Reading a minibinder interface, mutation by mutation

The binder covers a mixed surface on a C_GCAxxG_C_C family protein from Bacillota: helices bearing charged and polar side chains, beside loops rich in methionine and glycine. All structures and changes in binding described here come from computation, not from measurement.

Target sequence: MNRDQKAIRYKQSGCNCCQAVLCAFADQLDIDETILKQLGAAFGMGMGGMEGNCGALIAAQMILGMKEYQGYPINAQSREILEAFKDACGAITCKDLKGLETGEMLCSCNDCIRQAVALVDGQDD

Starting binder, 63 residues: QNPAELKAEALAKLPGISDDDAENLKDDVTHEVYYEYLKNGMTDEQVLASMRAKLAERVAALQ

Modelled complex:
Amino acid sequence: MNRDQKAIRYKQSGCNCCQAVLCAFADQLDIDETILKQLGAAFGMGMGGMEGNCGALIAAQMILGMKEYQGYPINAQSREILEAFKDACGAITCKDLKGLETGEMLCSCNDCIRQAVALVDGQDD
Amino acid sequence: QNPAELKAEALAKLPGISDDDAENLKDDVTHEVYYEYLKNGMTDEQVLASMRAKLAERVAALQ
């Protein structure tokens, strides 16, 4: 099963988008799924207010940190993921992605999840 | 109220809809109702009424 398919299944089982992306990497990160669910719990629904960043994007940034942090800042890599997500999905906040003010949805939850997984599941790491 | 019930209703009312599209419809309705709740405050009855109205609107648009 592909990693994005794992994330979609976690989402369908009741995880929020952040938990879903994190848990899809549990084996690769060697982190207990319960801990990943706890870490992602507060990042659903745009951090509860719809105005926060997409939970899937947040999970991708957390996975970047777990894979790449060596004691020095990773701001350039973090920005690269942010810009790639924005280019592919159209925005970075839950409110904007879902068109809650504009009426025009830019990216479905499942497509945001697929993009977030793709950004950190790459062979180029 | 229950996102699984929204998806099941979408699947029942829209013959031929894919599972992925039914999931997206459930997510869209859930997000819109939650945003309305945050802006206005709502009773449980108002939440249910809004969910039903938004689902009906989306079903009609796909028929």

The binder presents its second helix. At one end, its Asp19, Asp20, Glu23 and Asp27 meet the target's Gln12, Asn110, Arg114 and Lys11. Further along, its His31, Tyr34, Tyr35 and Leu38 rest against a patch including the target's Met45, Gly49, Met50 and Leu100. Each candidate carries binder mutations and is compared with the working design, the best so far.

1. Q: What happens with glutamate in place of Asp28 and phenylalanine in place of Tyr35? A: The calculation sees essentially no change, and the starting design stays. Glu28 reaches further onto the target's Met105. Phe35 keeps the ring's contacts with target Met50, Lys95, Leu100 and Glu101 but loses the hydrogen bond to Glu101, suggesting that this bond is dispensable here.

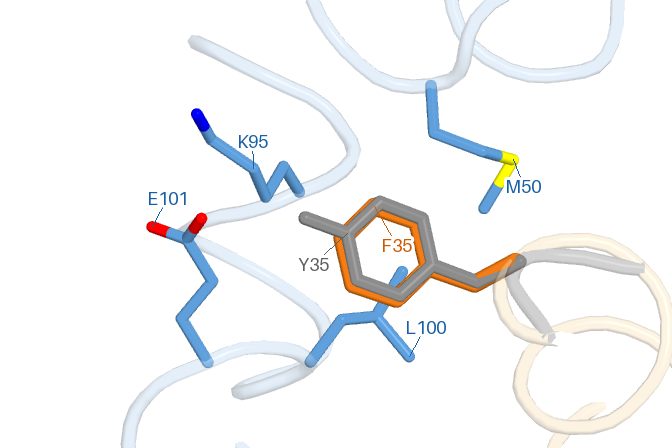
Phenylalanine in place of Tyr35 near Met50, Lys95, Leu100 and Glu101, with the old side chain gray, the new orange and target residues blue. Dashes in these pictures mark polar contacts in a single prediction; a bond that most other predictions lack is treated as absent in the text.

2. Q: How about serine in place of Asp27 and asparagine in place of Tyr34? A: This candidate is less likely to bind, by the model, and is dropped. Asp27 forms a salt bridge with target Lys11, while Tyr34 lies against target Met45, Gly48 and Met50. The replacements remove a charge and a large ring, but without a reliable modelled complex, neither can be singled out.

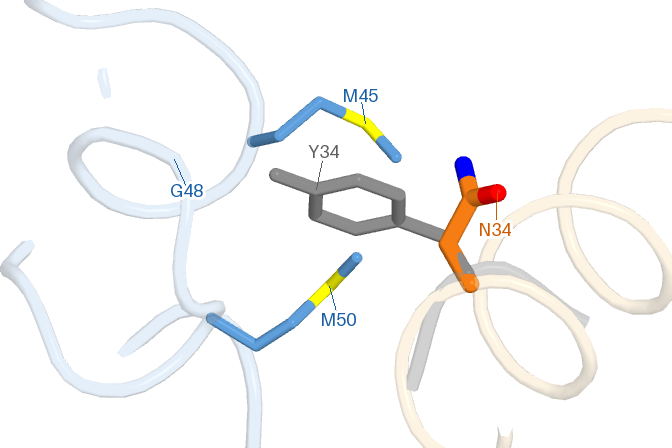
Asparagine in place of Tyr34, with target Met45, Gly48 and Met50.

3. Q: Suppose we put aspartate in place of Glu32 and methionine in place of Tyr35? A: The pair underperforms in silico and is set aside. Its placement is uncertain. Glu32 only grazes target Leu100, so the loss of the well-seated ring at 35 is the likelier cause, though unproven.

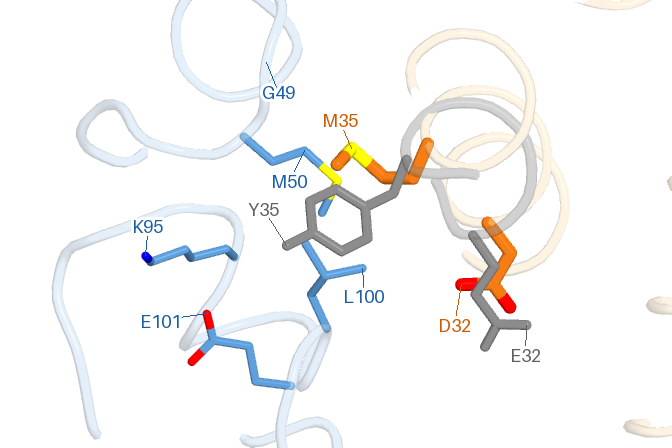
Aspartate in place of Glu32 and methionine in place of Tyr35, near target Met50, Leu100 and Glu101.

4. Q: What of glutamine in place of Asp27 and isoleucine in place of Tyr34? A: The calculation disfavors them, leaving the working design unchanged. No dependable complex emerges. Neutral glutamine cannot form the salt bridge to target Lys11, and branched isoleucine may fit poorly by target Met45; either could matter.

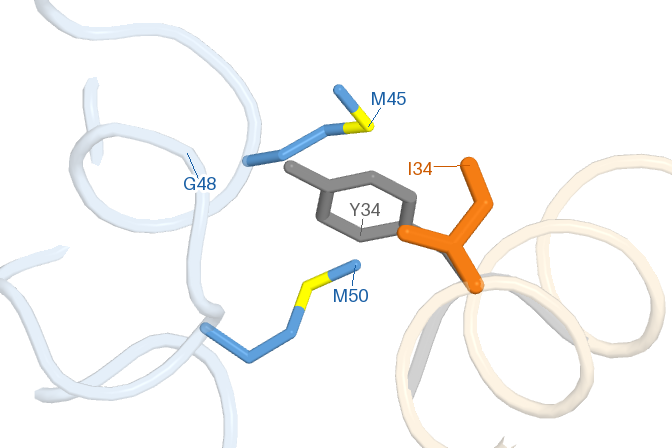
Isoleucine in place of Tyr34, beside target Met45, Gly48 and Met50.

5. Q: And leucine in place of Asn24, with tryptophan in place of Asp27? A: Binding is predicted to be weaker, so neither is kept. Asn24 merely brushes target Ser108 and Asn110, whereas Asp27 engages target Lys11 and Cys109. A bulky, uncharged ring may not suit that spot, though the model cannot place this candidate with confidence.

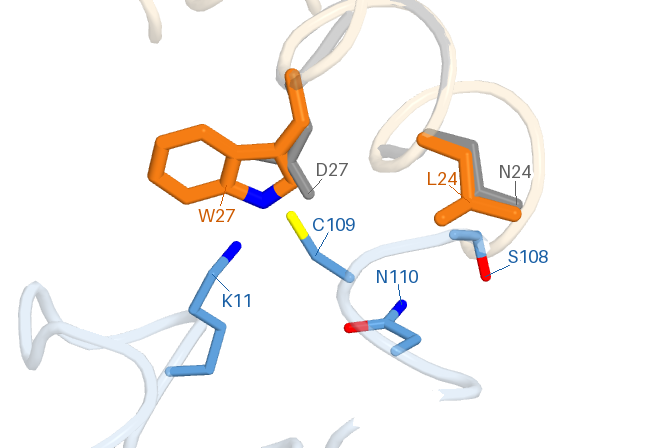
Leucine in place of Asn24 and tryptophan in place of Asp27, laid onto the earlier pose near target Lys11, Ser108, Cys109 and Asn110.

6. Q: What does phenylalanine do in place of both Tyr34 and Tyr35? A: It underperforms in silico, and both tyrosines stay. The change removes the hydroxyls that can bond to the target's Gly48 backbone and Glu101. Since candidate 1 tolerates Phe35, suspicion falls on Phe34 or the combination, but no trustworthy structure shows why.

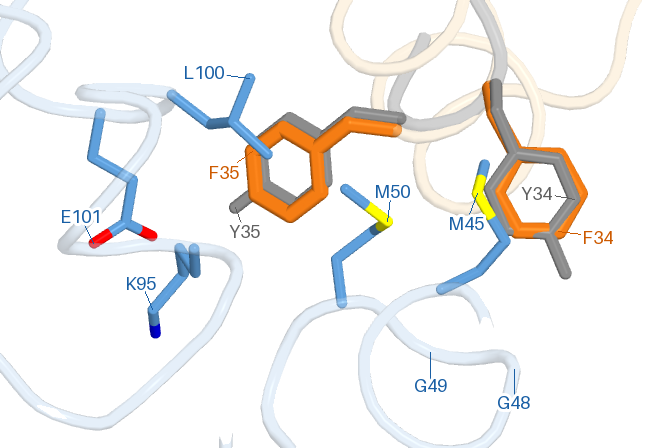
Phenylalanine in place of Tyr34 and Tyr35, with target Met45, Gly48, Met50 and Glu101.

7. Q: Now take glutamate in place of Asp20 and serine in place of Glu23: what follows? A: Predicted binding is about level, and neither is adopted. Glu20 keeps the salt bridge to target Arg114 but loses the hydrogen bond to Asn110 and nears the like-charged Asp111. Ser23 gives up target Lys11. The binder's Asn24 gains a bond to target Asn110, perhaps compensating.

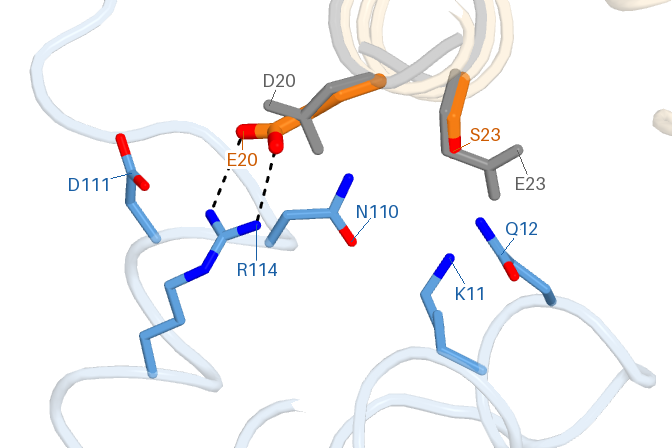
Glutamate in place of Asp20 and serine in place of Glu23, near target Lys11, Asn110, Asp111 and Arg114.

8. Q: What if glutamate in place of Asp20 comes with glutamine in place of Asn24? A: The model again finds little difference, so the working design stands. Glu20 holds target Arg114 without the Asn110 bond, while the longer Gln24 settles against target Ser108. A small loss and a small gain may cancel.

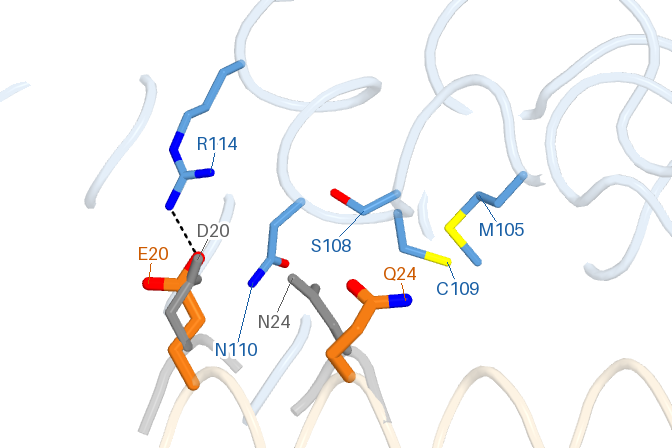
Glutamate in place of Asp20 and glutamine in place of Asn24, near target Ser108, Asn110 and Arg114.

9. Q: How does methionine in place of Tyr34 fare, with alanine in place of Leu48? A: This candidate is favored by the calculation and becomes the working design. Met34 keeps only target Met45, giving up Gly48 and Met50, and binder position 48, on the third helix, has no lasting target contact either way. The binder's Asp28 gains a salt bridge to target Lys98, while Tyr35 leaves target Lys95. Flexible methionine may let the helix settle differently, but the contacts do not clearly explain the gain or apportion it.

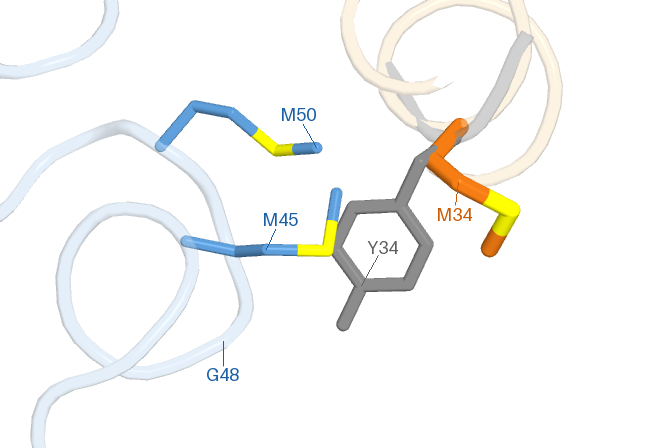
Methionine in place of Tyr34, with target Met45, Gly48 and Met50.

10. Q: Consider valine in place of Asn24 and glutamine in place of Glu32. What results? A: The model rates it less likely to bind, and it is dropped. Val24 still touches target Ser108, and Gln32 leans onto target Leu100. However, the binder's Asp19 and Asp20 lose their bonds to target Gln12, Asn110 and Arg114, which plausibly accounts for the decline.

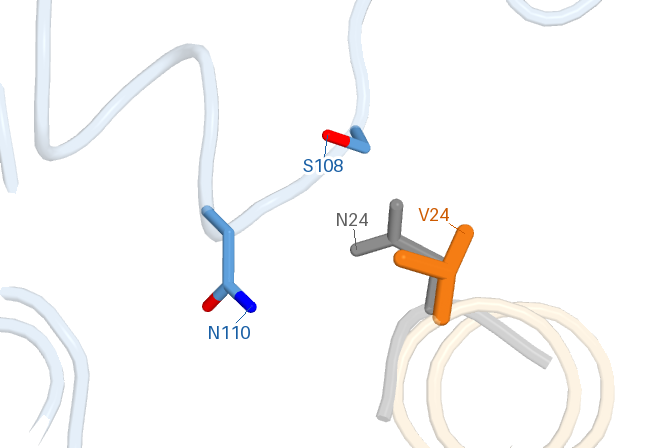
Valine in place of Asn24, beside target Ser108 and Asn110.

11. Q: What comes of valine in place of Tyr35 and arginine in place of Lys39? A: Predicted binding is far weaker, and both are discarded. Lys39 hardly meets target Glu101, while Tyr35 spans target Met50, Leu100 and Glu101. Valine is probably too short to cover that patch, although the complex is unresolved and arginine may contribute.

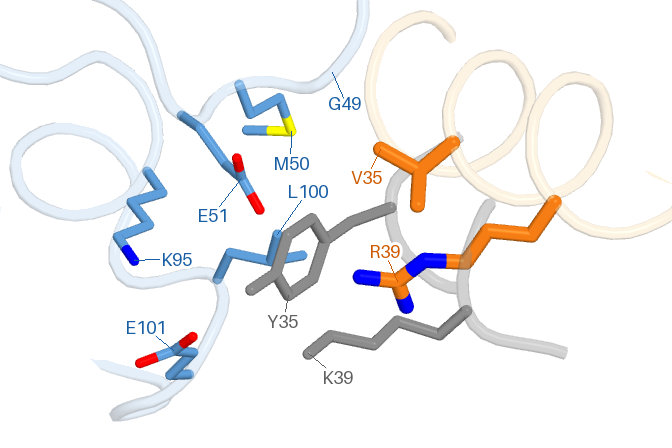
Valine in place of Tyr35 and arginine in place of Lys39, near target Met50, Leu100 and Glu101.

12. Q: And asparagine in place of Asp19, with arginine in place of His31? A: The calculation strongly disfavors the pair, so neither stays. Asp19 hydrogen-bonds to target Gln12, as asparagine also could. His31 nestles among target Met45, Met50 and Lys98, where a long cation might be crowded and repelled. With no credible complex, this remains an inference.

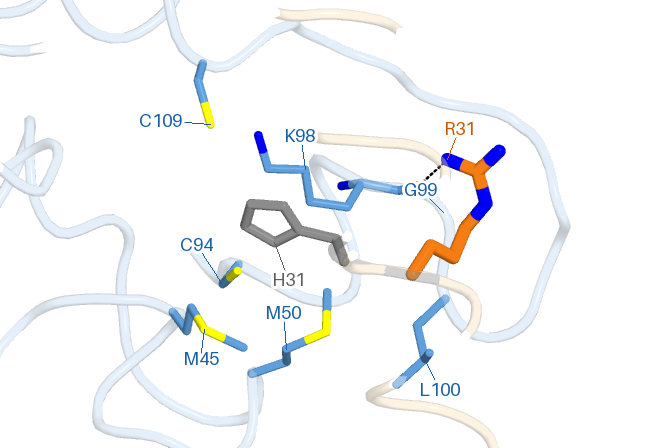
Arginine in place of His31, among target Met45, Met50 and Lys98.

13. Q: What does tyrosine in place of Glu23 do alone? A: It underperforms in silico and is not retained. The ring trades the salt bridge with target Lys11 for a backbone hydrogen bond and contact with Lys11 and Gln12. Despite small gains elsewhere, the binder's Asp19 and Asp20 lose their hydrogen bonds to target Gln12 and Asn110, so its bulk may disturb this polar cluster.

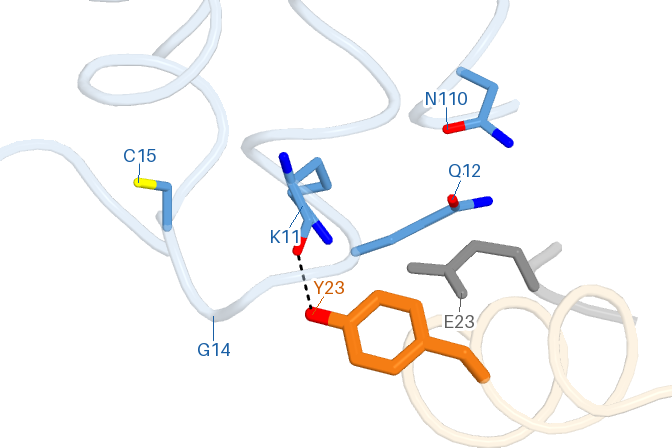
Tyrosine in place of Glu23, near target Lys11, Gln12 and Asn110.

14. Q: What about arginine in place of Glu32? A: By the model it is a draw, and Glu32 stays. Arginine reaches the target backbone at Lys98 and Gly99 and touches Gly103. Meanwhile the binder's Asp28 loses its salt bridge to target Lys98, and His31 leaves target Met45, apparently offsetting the new bonds.

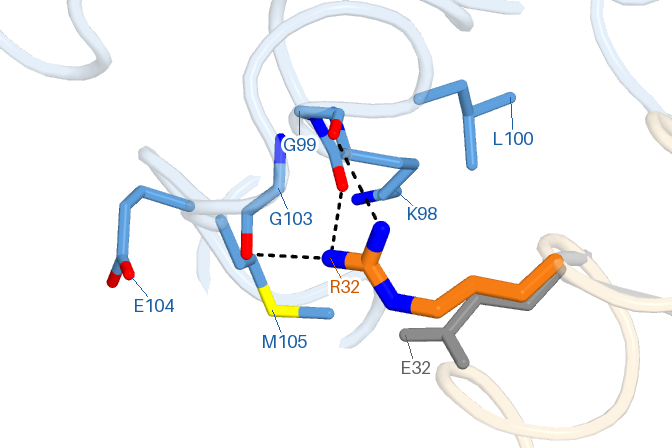
Arginine in place of Glu32, near target Lys98, Gly99 and Gly103.

15. Q: What happens with leucine in place of Asp28? A: The candidate is predicted to bind much more tightly and becomes the working design. Leucine exchanges the salt bridge with target Lys98 for contact with both Lys98 and Met105, and the binder's Glu23 gains a hydrogen bond to target Gln12. Lysine's stem and methionine are both greasy, so covering them with a nonpolar side chain probably outweighs an exposed charge pair.

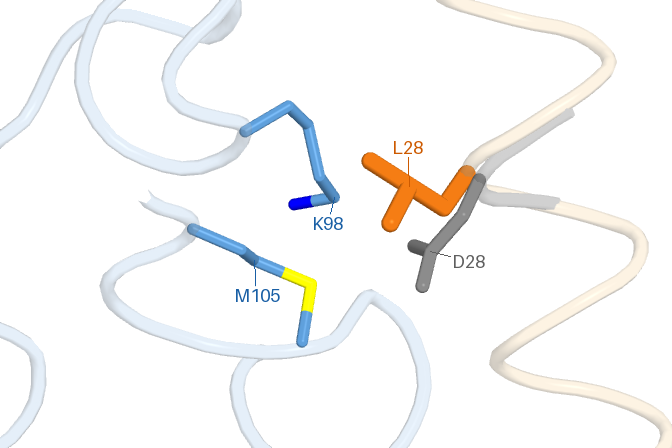
Leucine in place of Asp28, with target Lys98 and Met105.

16. Q: How do aspartate in place of Glu23 and glutamine in place of Asn24 fare? A: They outperform the working design in silico and are kept. Asp23 surrenders the salt bridge to target Lys11 but hydrogen-bonds to both Gln12 and Asn110. Gln24 loses a hydrogen bond to target Ser108 yet stays against it and reaches Met105. Since Gln24 brings no net gain in candidate 8, Asp23 may matter more, but neither is tested alone.

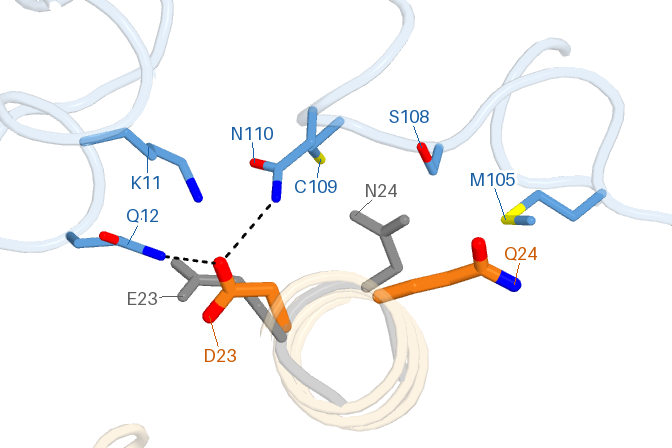
Aspartate in place of Glu23 and glutamine in place of Asn24, near target Gln12, Met105, Ser108 and Asn110.

Candidate 16 is the best overall, carrying Asp23, Gln24, Leu28, Met34 and Ala48. It is predicted to bind far more tightly than the start, with a confidently modelled interface.

Final binder: QNPAELKAEALAKLPGISDDDADQLKDLVTHEVMYEYLKNGMTDEQVAASMRAKLAERVAALQ

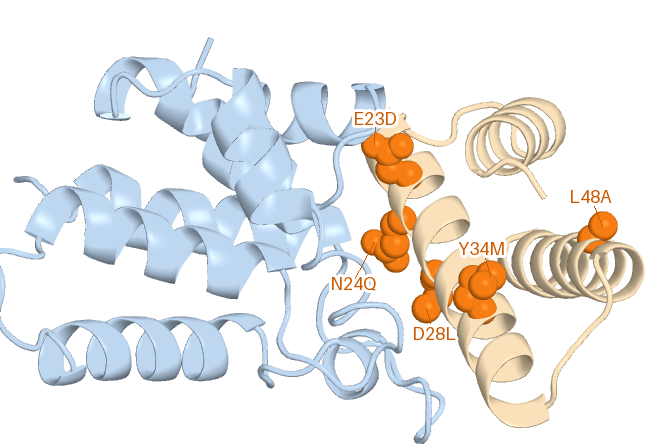
The final complex, with the target pale blue, the binder pale orange and side chains that differ from the start as orange spheres.

What does this target want? At the polar end, the predictions favor short acidic side chains at binder positions 19, 20, 23 and 27, facing target Gln12, Asn110, Arg114 and Lys11. In the middle they favor leucine at 28, against target Lys98 and Met105, the clearest single gain, with glutamine at 24 alongside. Over the target's loops they favor keeping His31 and Leu38, an aromatic ring at 35, and methionine at 34, tested only with Ala48.

The predictions argue against a bulky ring at 23 and, less certainly because those mutations come in pairs, against removing the charge at 27, losing the ring at 35 or putting arginine at 31. New contacts appear to offer little when they cost the existing polar network.